# Reviewing a minibinder for a DOG1 domain-containing protein

The site on this DOG1 domain-containing protein, from flowering plants (Mesangiospermae), posed a problem of mixed chemistry: a binder had to cover aromatic and aliphatic side chains while accommodating the charged and polar groups among them. The starting design was a three-helix minibinder of 70 residues. All structures and outcomes here were predicted rather than measured, and real binding may differ.

Target sequence: MLKTALFGRKKTAATPFAEFYKNWFNTLAATLLPQLRCTLTSFAAPPTLLSIQVEAMHHHLHTYYDALDEAAAADVAACLCPDWRNALEKPFLWLADLHPYLFTNLLRSFLDDQESSDDDDVGDHSDISEREEGVQMPWPVAAAWRSPSKVLTMRVDQIECGLRLMVPALAARVRQAQEKLVRDVGAEWESKEVVKAAMEAEMEEMVGVVVDANRLRRSVLADVLSVTNVYQAALFLEAVGIFLVGFRDEKLLEEFEDCERPINSSDPSATTF

Starting binder: MSLVEEFYEKIKKELEELIEDEDEEELSDRDRFKKFIVKYFDDNGDEVKEAIEIFFSYGFLVALKKYPDD

Modelled complex:
């Protein structure tokens, strides 16, 4: 249905992908993420429900990248500077979507935050027993990232290492494409046909770059889900969802936009108020 | 890019004040988001700058391409 509307007759004022993204985001924020979070805090929910929800979140993310690849094939320029992203999102985009290091930083944070574990010796249960127990998670969720195995840590290291190799390679392809554009235009810049052909060749190369970046993003998500158990995967995907939704938080957007204003109450060089 | 750096410094200061007052386990979604942003910049500062530079260079090209009327 969505694709039929895109290719029927006239282009709408909003891009076709902008309509897709609006609906996609609403499904994430209003349905999938709240359901996953509800299950993560439920003492009665079966693990098979959590597995279904993990798979639904992963499929939803995968569907997004499939749609983005199609949008890039149709108009990569619109994807590189997307009008469906807000002012807070745009600086974090790399090749049409969020930088894949956000995923690996999130993954690493689960490992790093858990590892001064006290274990058997010191019962810090006094802190827990004094708190409001109504916000605690079931034990399999609460313990999911505790004492991660050396195998898991090694697999996470491998995922990060793969990104450290592939990200610079894609960045180099972009630089090479920009250098080629400059060379092709510079010699015959007054020819409208040469300039147009050079721009089209640049955009065609950038389609390939965006598609490859999205393959990398899908691969990272799939790798994380392949090396984690269902509780670990659910917590990771919850954090991904919180992060994606957080870009649309109105107070965060206001806070970001306030950085554009010249008056800073904490600026020591300014006249104090 | 100074806007992103100003935002980073602002939220980093806010998080330092929050940690002094509250347990990390009770962080709101907004504070979890801020924590992820700070970690992202701390771990990847040069690569974040490169990503932003790539984005801005293509913003100019996209504006040139979009100038034709439909």
């Amino acid at each position: 249905m969505l694709k039929t509307a895109l290719f029927g007759r006239k282009k709408t004022a909003a891009t076709p992908f902008a309509e897709f993204y609006k609906n996609w985001f609403n499904t994430l924020a209003a349905t999938l993420l709240p359901q996953l979070r509800c299950t993560l805090t439920s003492f009665a929910a079966p693990p098979t429900l959590l597995s279904i929800q993990v798979e639904a979140m992963h499929h939803h993310l995968h569907t997004y990248y499939d749609a983005l690849d199609e949008a890039a094939a149709a108009d990569v320029a619109a994807c590189l500077c997307p009008d469906w992203r807000n002012a807070l999102e745009k600086p974090f985009l790399w090749l049409a979507d969020l930088h894949p290091y956000l995923f690996t930083n999130l993954l690493r944070s689960f490992l790093d935050d858990q590892e001064s574990s006290d274990d058997d010796d010191v019962g810090d249960h006094s802190d827990i027993s004094e708190r409001e127990e109504g916000v605690q998670m079931p034990w399999p969720v609460a313990a999911a990232w505790r004492s991660p195995s050396k195998v898991l840590t090694m697999r996470v290291d491998q995922i990060e290492c793969g990104l450290r190799l592939m990200v610079p390679a894609l960045a180099a392809r972009v630089r090479q494409a920009q250098e080629k554009l400059v060379r092709d235009v510079g010699a015959e810049w007054e020819s409208k046909e040469v300039v147009k052909a050079a721009m089209e060749a640049e955009m065609e190369e950038m389609v390939g770059v965006v598609v490859d970046a999205n393959r990398l993003r899908r691969s990272v998500l799939a790798d994380v889900l392949s090396v984690t158990n269902v509780y670990q995967a659910a917590l990771f995907l919850e954090a991904v969802g919180i992060f994606l939704v957080g870009f649309r938080d109105e107070k965060l957007l206001e806070e970001f936009e306030d950085c554009e204003r010249p008056i800073n109450s904490s600026d020591p060089s300014a006249t104090t108020f | 890019m100074s806007l992103v750096e100003e935002f980073y410094e602002k939220i980093k200061k806010e998080l330092e004040e929050l940690i002094e007052d509250e347990d990390e386990e009770e962080l709101s979604d907004r504070d979890r988001f801020k924590k992820f942003i700070v970690k992202y910049f701390d771990d990847n500062g040069d690569e974040v700058k490169e990503a932003i530079e790539i984005f801005f260079s293509y913003g100019f090209l996209v504006a040139l391409k979009k100038y034709p009327d439909d």

Every mutation was made in the binder, and each mutant was built on and compared with the baseline, the best design up to that point.

## Valine 4 to isoleucine, phenylalanine 36 to lysine, tyrosine 58 to asparagine

This mutant was predicted to bind about as well as the start, which remained the baseline. Ile4 had no stable partner, and Lys36 kept the target's Leu106 but lost Ala239 and Phe243. Asn58 gave up most of tyrosine's contacts but hydrogen-bonded to the backbone of target Ala77. The binder shifted, and new packing by its Ile11 and Leu15 may have compensated.

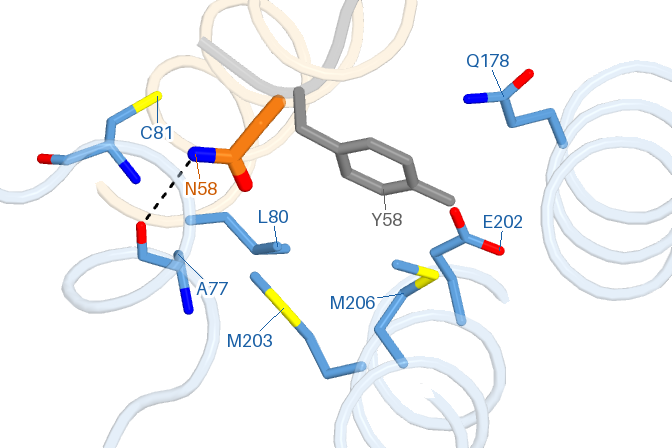
Tyrosine 58 (gray) to asparagine (orange), with target residues including Ala77, Leu80 and Glu202 in blue. These views use one predicted model apiece and draw its polar contacts as dashes; the text counts only contacts that most of the models share.

## Aspartate 23 to glycine, glutamate 47 to tyrosine

The modelled interface improved, and both mutations were kept. In helix 3, Glu47 had rested against the target's Tyr101; tyrosine added a hydrogen bond to it and reached Val167. Loop position 23 had no lasting contact either way, but glycine's flexibility or the accompanying shift of the binder could also have contributed.

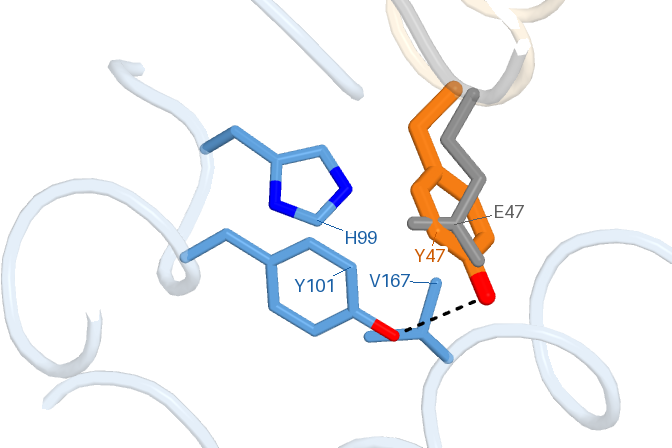
Glutamate 47 to tyrosine, beside target His99, Tyr101 and Val167.

## Glutamate 25 to arginine, asparagine 44 to glutamine

These loop mutations were predicted to make binding far worse and were dropped. Glu25 had sat near the target's like-charged Glu133, while Asn44 had hydrogen-bonded to target Asn105. A longer amide might have spoiled that bond, but the mutant could not be placed reliably, leaving the cause unknown.

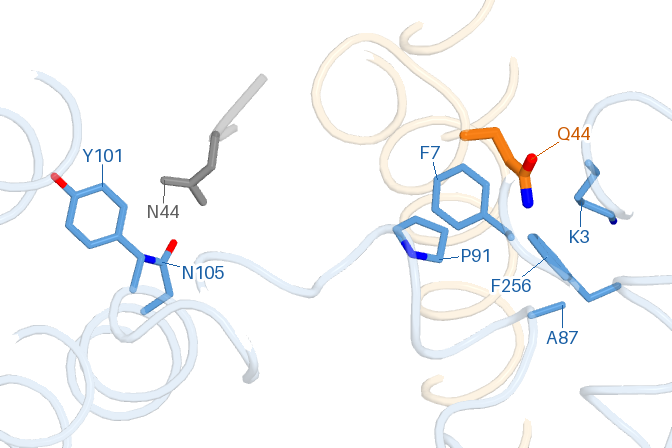
Asparagine 44 to glutamine, overlaid on the baseline pose, with target residues including Tyr101 and Asn105.

## Aspartate 21 to arginine, asparagine 44 to tryptophan, tyrosine 47 to methionine

The modelled interface deteriorated sharply, so the baseline stood. Trp44 and Met47 both lay against the target's Tyr101, but the hydrogen bonds to its Asn105 and Tyr101 disappeared and the binder moved. Those losses plausibly outweighed any relief from removing Asp21's negative charge near target Glu255.

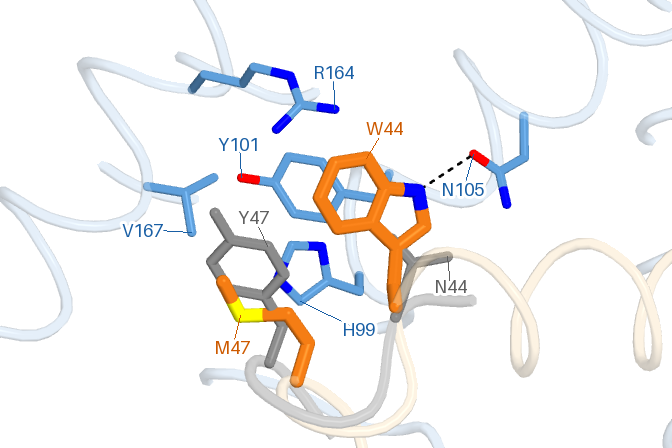
Tyrosine 47 to methionine and asparagine 44 to tryptophan, with target His99, Tyr101 and Asn105.

## Leucine 18 to histidine, phenylalanine 36 to tryptophan, serine 57 to leucine

This combination was predicted to bind far worse and was discarded. Leu18 had touched target Glu255 and Phe256, Phe36 had met target Asn105, Leu106 and Phe243, and Ser57 had hydrogen-bonded to target Gln178. Added polarity, extra bulk or the missing hydroxyl could each have hurt, but no dependable arrangement emerged to distinguish them.

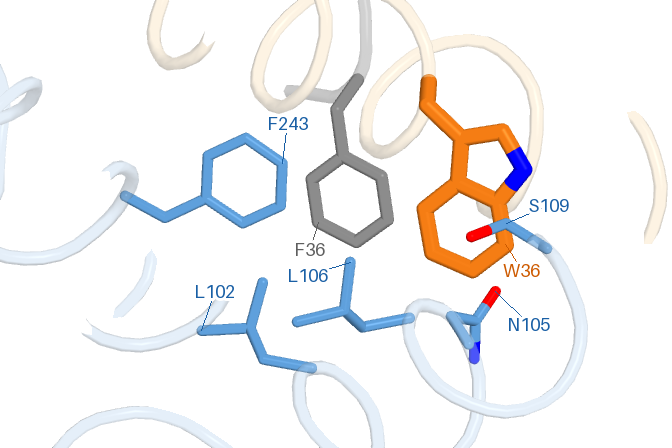
Phenylalanine 36 to tryptophan, superimposed on the baseline pose near target Asn105, Leu106 and Phe243.

## Tyrosine 47 to glutamate, phenylalanine 55 to tyrosine, glycine 59 to leucine

Predicted to bind better, this mutant became the baseline. Leu59 packed against the target's Cys81, which glycine had only grazed, and leucine probably suited helix 3 better too. Tyr55 kept target Cys81 but left Leu6 and Phe7. Restoring Glu47 removed the hydrogen bond to target Tyr101, suggesting that this bond was dispensable.

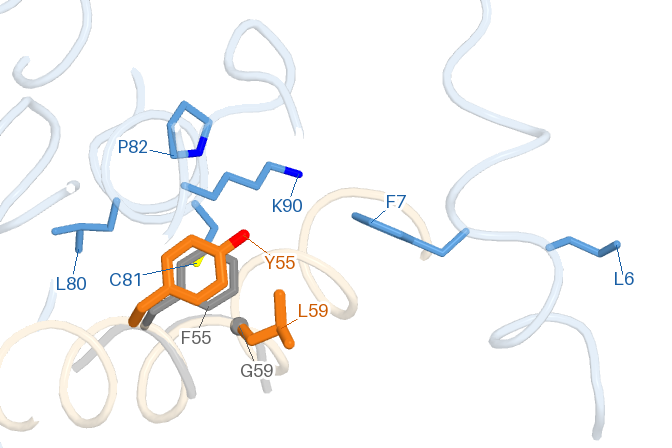
Phenylalanine 55 to tyrosine and glycine 59 to leucine, with target Leu6, Phe7 and Cys81.

## Isoleucine 54 to leucine, tyrosine 55 to methionine

Predicted binding hardly changed, and neither mutation was kept. Leu54 added the target's Ala171 to existing contacts with Leu95 and Val174, whereas Met55 left target Cys81 and merely brushed Leu6. Gains and losses along helix 3 may have cancelled.

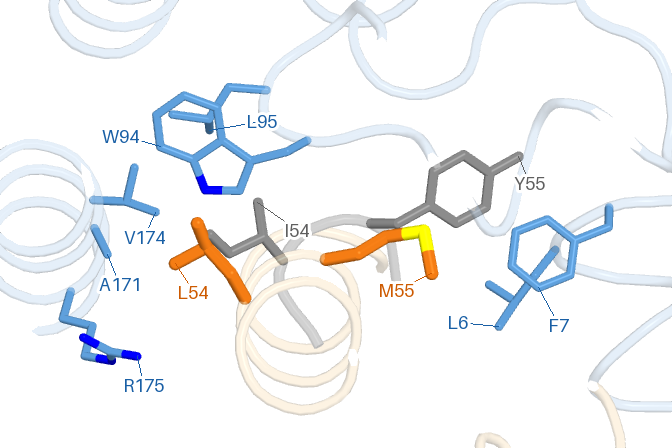
Isoleucine 54 to leucine and tyrosine 55 to methionine, with target Leu6, Leu95, Ala171 and Val174.

## Phenylalanine 36 to methionine, phenylalanine 41 to tyrosine

The modelled interface deteriorated, and both helix 2 phenylalanines stayed. Met36 gained the target's Ile242 but lost Leu102 and Asn105; Tyr41 held target Phe92 but lost Pro91. This largely nonpolar patch may have preferred plain aromatic rings, although the earlier mutant containing Lys36 had held level in a shifted pose.

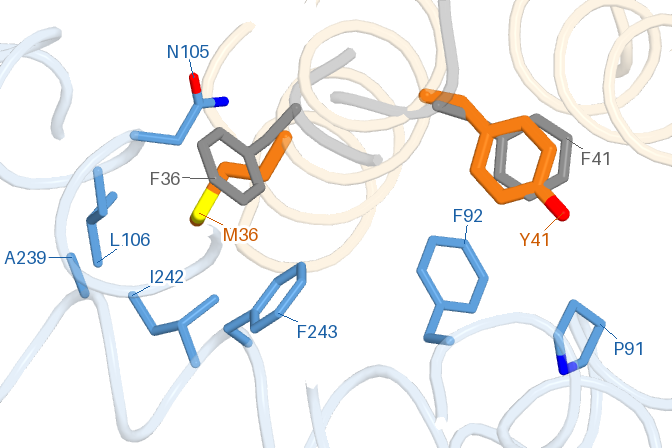
Phenylalanine 36 to methionine and phenylalanine 41 to tyrosine, with target Pro91, Phe92, Leu106 and Phe243.

## Isoleucine 37 to valine, tyrosine 67 to aspartate

The mutant was predicted to bind much like the baseline and was set aside. Val37 retained the target's Phe92 and exchanged Phe247 for Phe243, preserving hydrophobic packing. Tyr67 had only skimmed target Lys10, so aspartate's lack of a partner probably cost little.

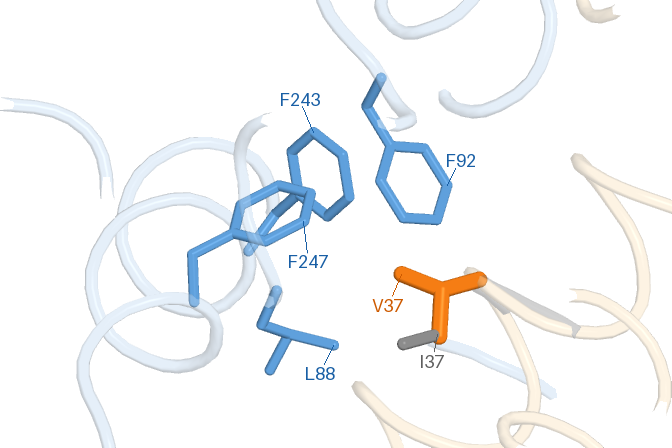
Isoleucine 37 to valine, among target Leu88, Phe92, Phe243 and Phe247.

## Lysine 10 to histidine, arginine 32 to threonine, valine 62 to phenylalanine

The modelled interface was no better or worse, leaving the baseline in place. His10 lost lysine's salt bridge to target Glu260, while Thr32 removed a positive charge near target Arg37. With the binder repositioned, Phe62 reached the target's Leu80 and Met203 as well as Ala77 and Cys81, perhaps offsetting the lost bridge.

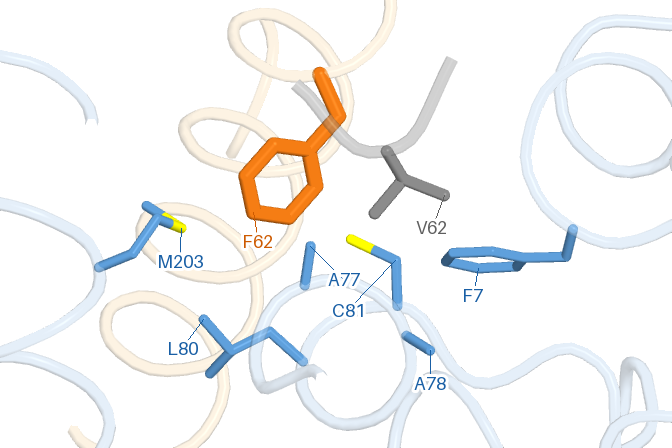
Valine 62 to phenylalanine, near target Ala77, Leu80, Cys81 and Met203.

## Glutamate 47 to asparagine, tyrosine 55 to glutamine

Predicted binding stayed level, and the pair was not adopted. Asn47 touched target Tyr101 as glutamate had. Gln55 traded packing on target Cys81 for hydrogen bonds to the backbone of Lys90 and Leu93, apparently an even exchange.

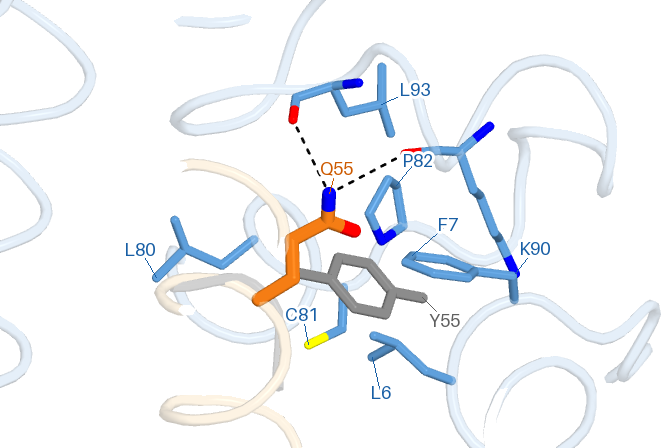
Tyrosine 55 to glutamine, with target Cys81, Lys90 and Leu93.

## Lysine 10 to arginine, glutamate 14 to arginine

This helix 1 mutant was predicted to bind about equally well, so the baseline continued. Arg10 preserved the salt bridge to target Glu260, and Arg14 replaced a like-charge pairing with a bridge to that same residue. Competition from water may have made this attraction worth little.

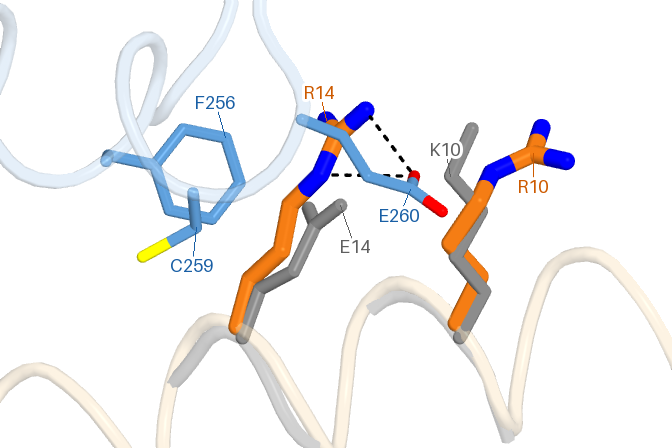
Lysine 10 and glutamate 14 to arginine, beside target Phe256, Cys259 and Glu260.

## Aspartate 29 to glutamate, isoleucine 37 to leucine

The modelled interface held steady, and neither mutation went forward. Glu29 maintained the salt bridge to the target's Arg37 and contact with Ile242. The binder's Leu37 added target Phe243 alongside Phe92 and Phe247. Both substitutions conserved side-chain chemistry, which likely explained the tolerance.

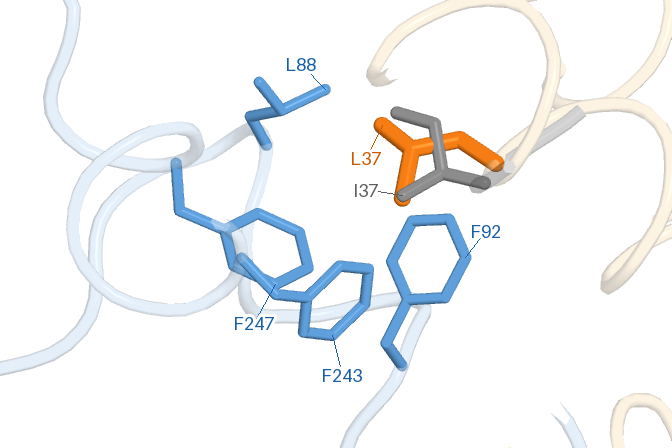
Isoleucine 37 to leucine, among target Leu88, Phe92, Phe243 and Phe247.

## Glutamate 22 to isoleucine, tyrosine 58 to phenylalanine, proline 68 to leucine

The mutant was predicted to bind better, and all three mutations entered the baseline. Lacking a hydroxyl, Phe58 lost the hydrogen bond to the target's Glu202, but kept Leu80 and Met206 and gained Leu95 and Val174, fitting company for a nonpolar ring. Leu68 reached target Val195 and Met199, where proline had made no stable contact, and may have steadied the end of helix 3. Position 22 remained without a partner. The individual contributions were not separated.

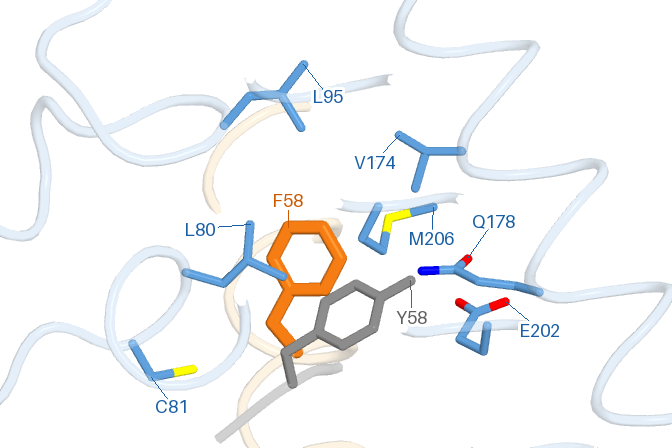
Tyrosine 58 to phenylalanine, with target Leu80, Leu95, Val174, Glu202 and Met206.

## Lysine 10 to glutamine, phenylalanine 33 to tyrosine

Here the modelled interface deteriorated, and the mutant was rejected. Position 10 made only glancing contacts before and after. Tyr33 hydrogen-bonded to the backbone of target Phe243 and Phe247 but lost phenylalanine's packing against Leu88 and Phe247. The new bonds may not have repaid the cost of burying a hydroxyl.

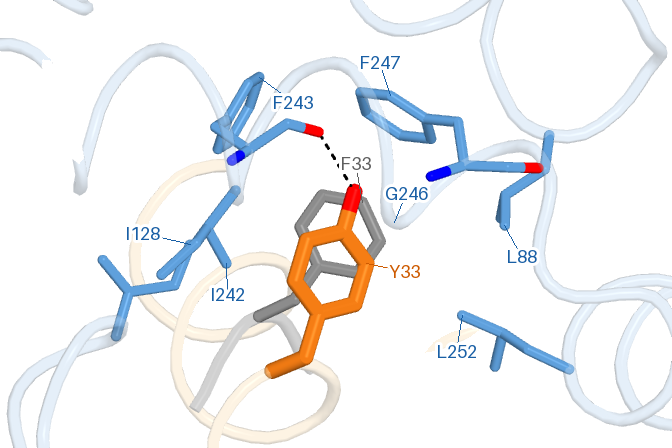
Phenylalanine 33 to tyrosine, with target Leu88, Phe243, Gly246, Phe247 and Leu252.

## The final design and the target's preferences

The best design was predicted to bind far better than the start. It carried glutamate 22 to isoleucine, aspartate 23 to glycine, phenylalanine 55 to tyrosine, tyrosine 58 to phenylalanine, glycine 59 to leucine and proline 68 to leucine.

Final binder: MSLVEEFYEKIKKELEELIEDIGEEELSDRDRFKKFIVKYFDDNGDEVKEAIEIYFSFLFLVALKKYLDD

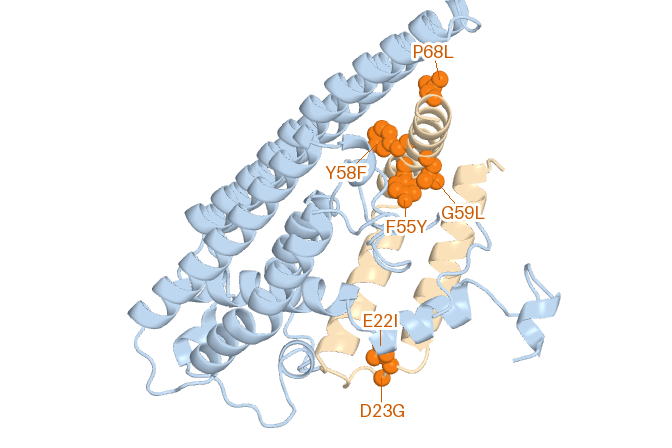
The final complex, with the target pale blue, the binder pale orange and side chains differing from the start as orange spheres.

The predictions favored a broad hydrophobic face. On helix 2, that meant phenylalanines at 33, 36 and 41, with Tyr40 and an aliphatic residue at 37, covering the region around target Phe92 and Phe243. On helix 3, it meant a nonpolar ring at 58 and helix-friendly leucines at 59 and 68. Helix 1 contributed Ile11, Leu15 and Leu18 against target Phe256.

The favored design also kept hydrogen bonds from Asn44 and Ser57 to target Asn105 and Gln178, and salt bridges from Asp29, Arg30, Lys34 and Glu50. Extra salt bridging from position 14 brought no evident gain, and positions 47 and 55 accepted varied chemistry. The predictions argued against adding hydroxyls at 33 or 41, replacing Asn44, or altering Leu18, Phe36 and Ser57 together, though each warning rested on mutants carrying several changes.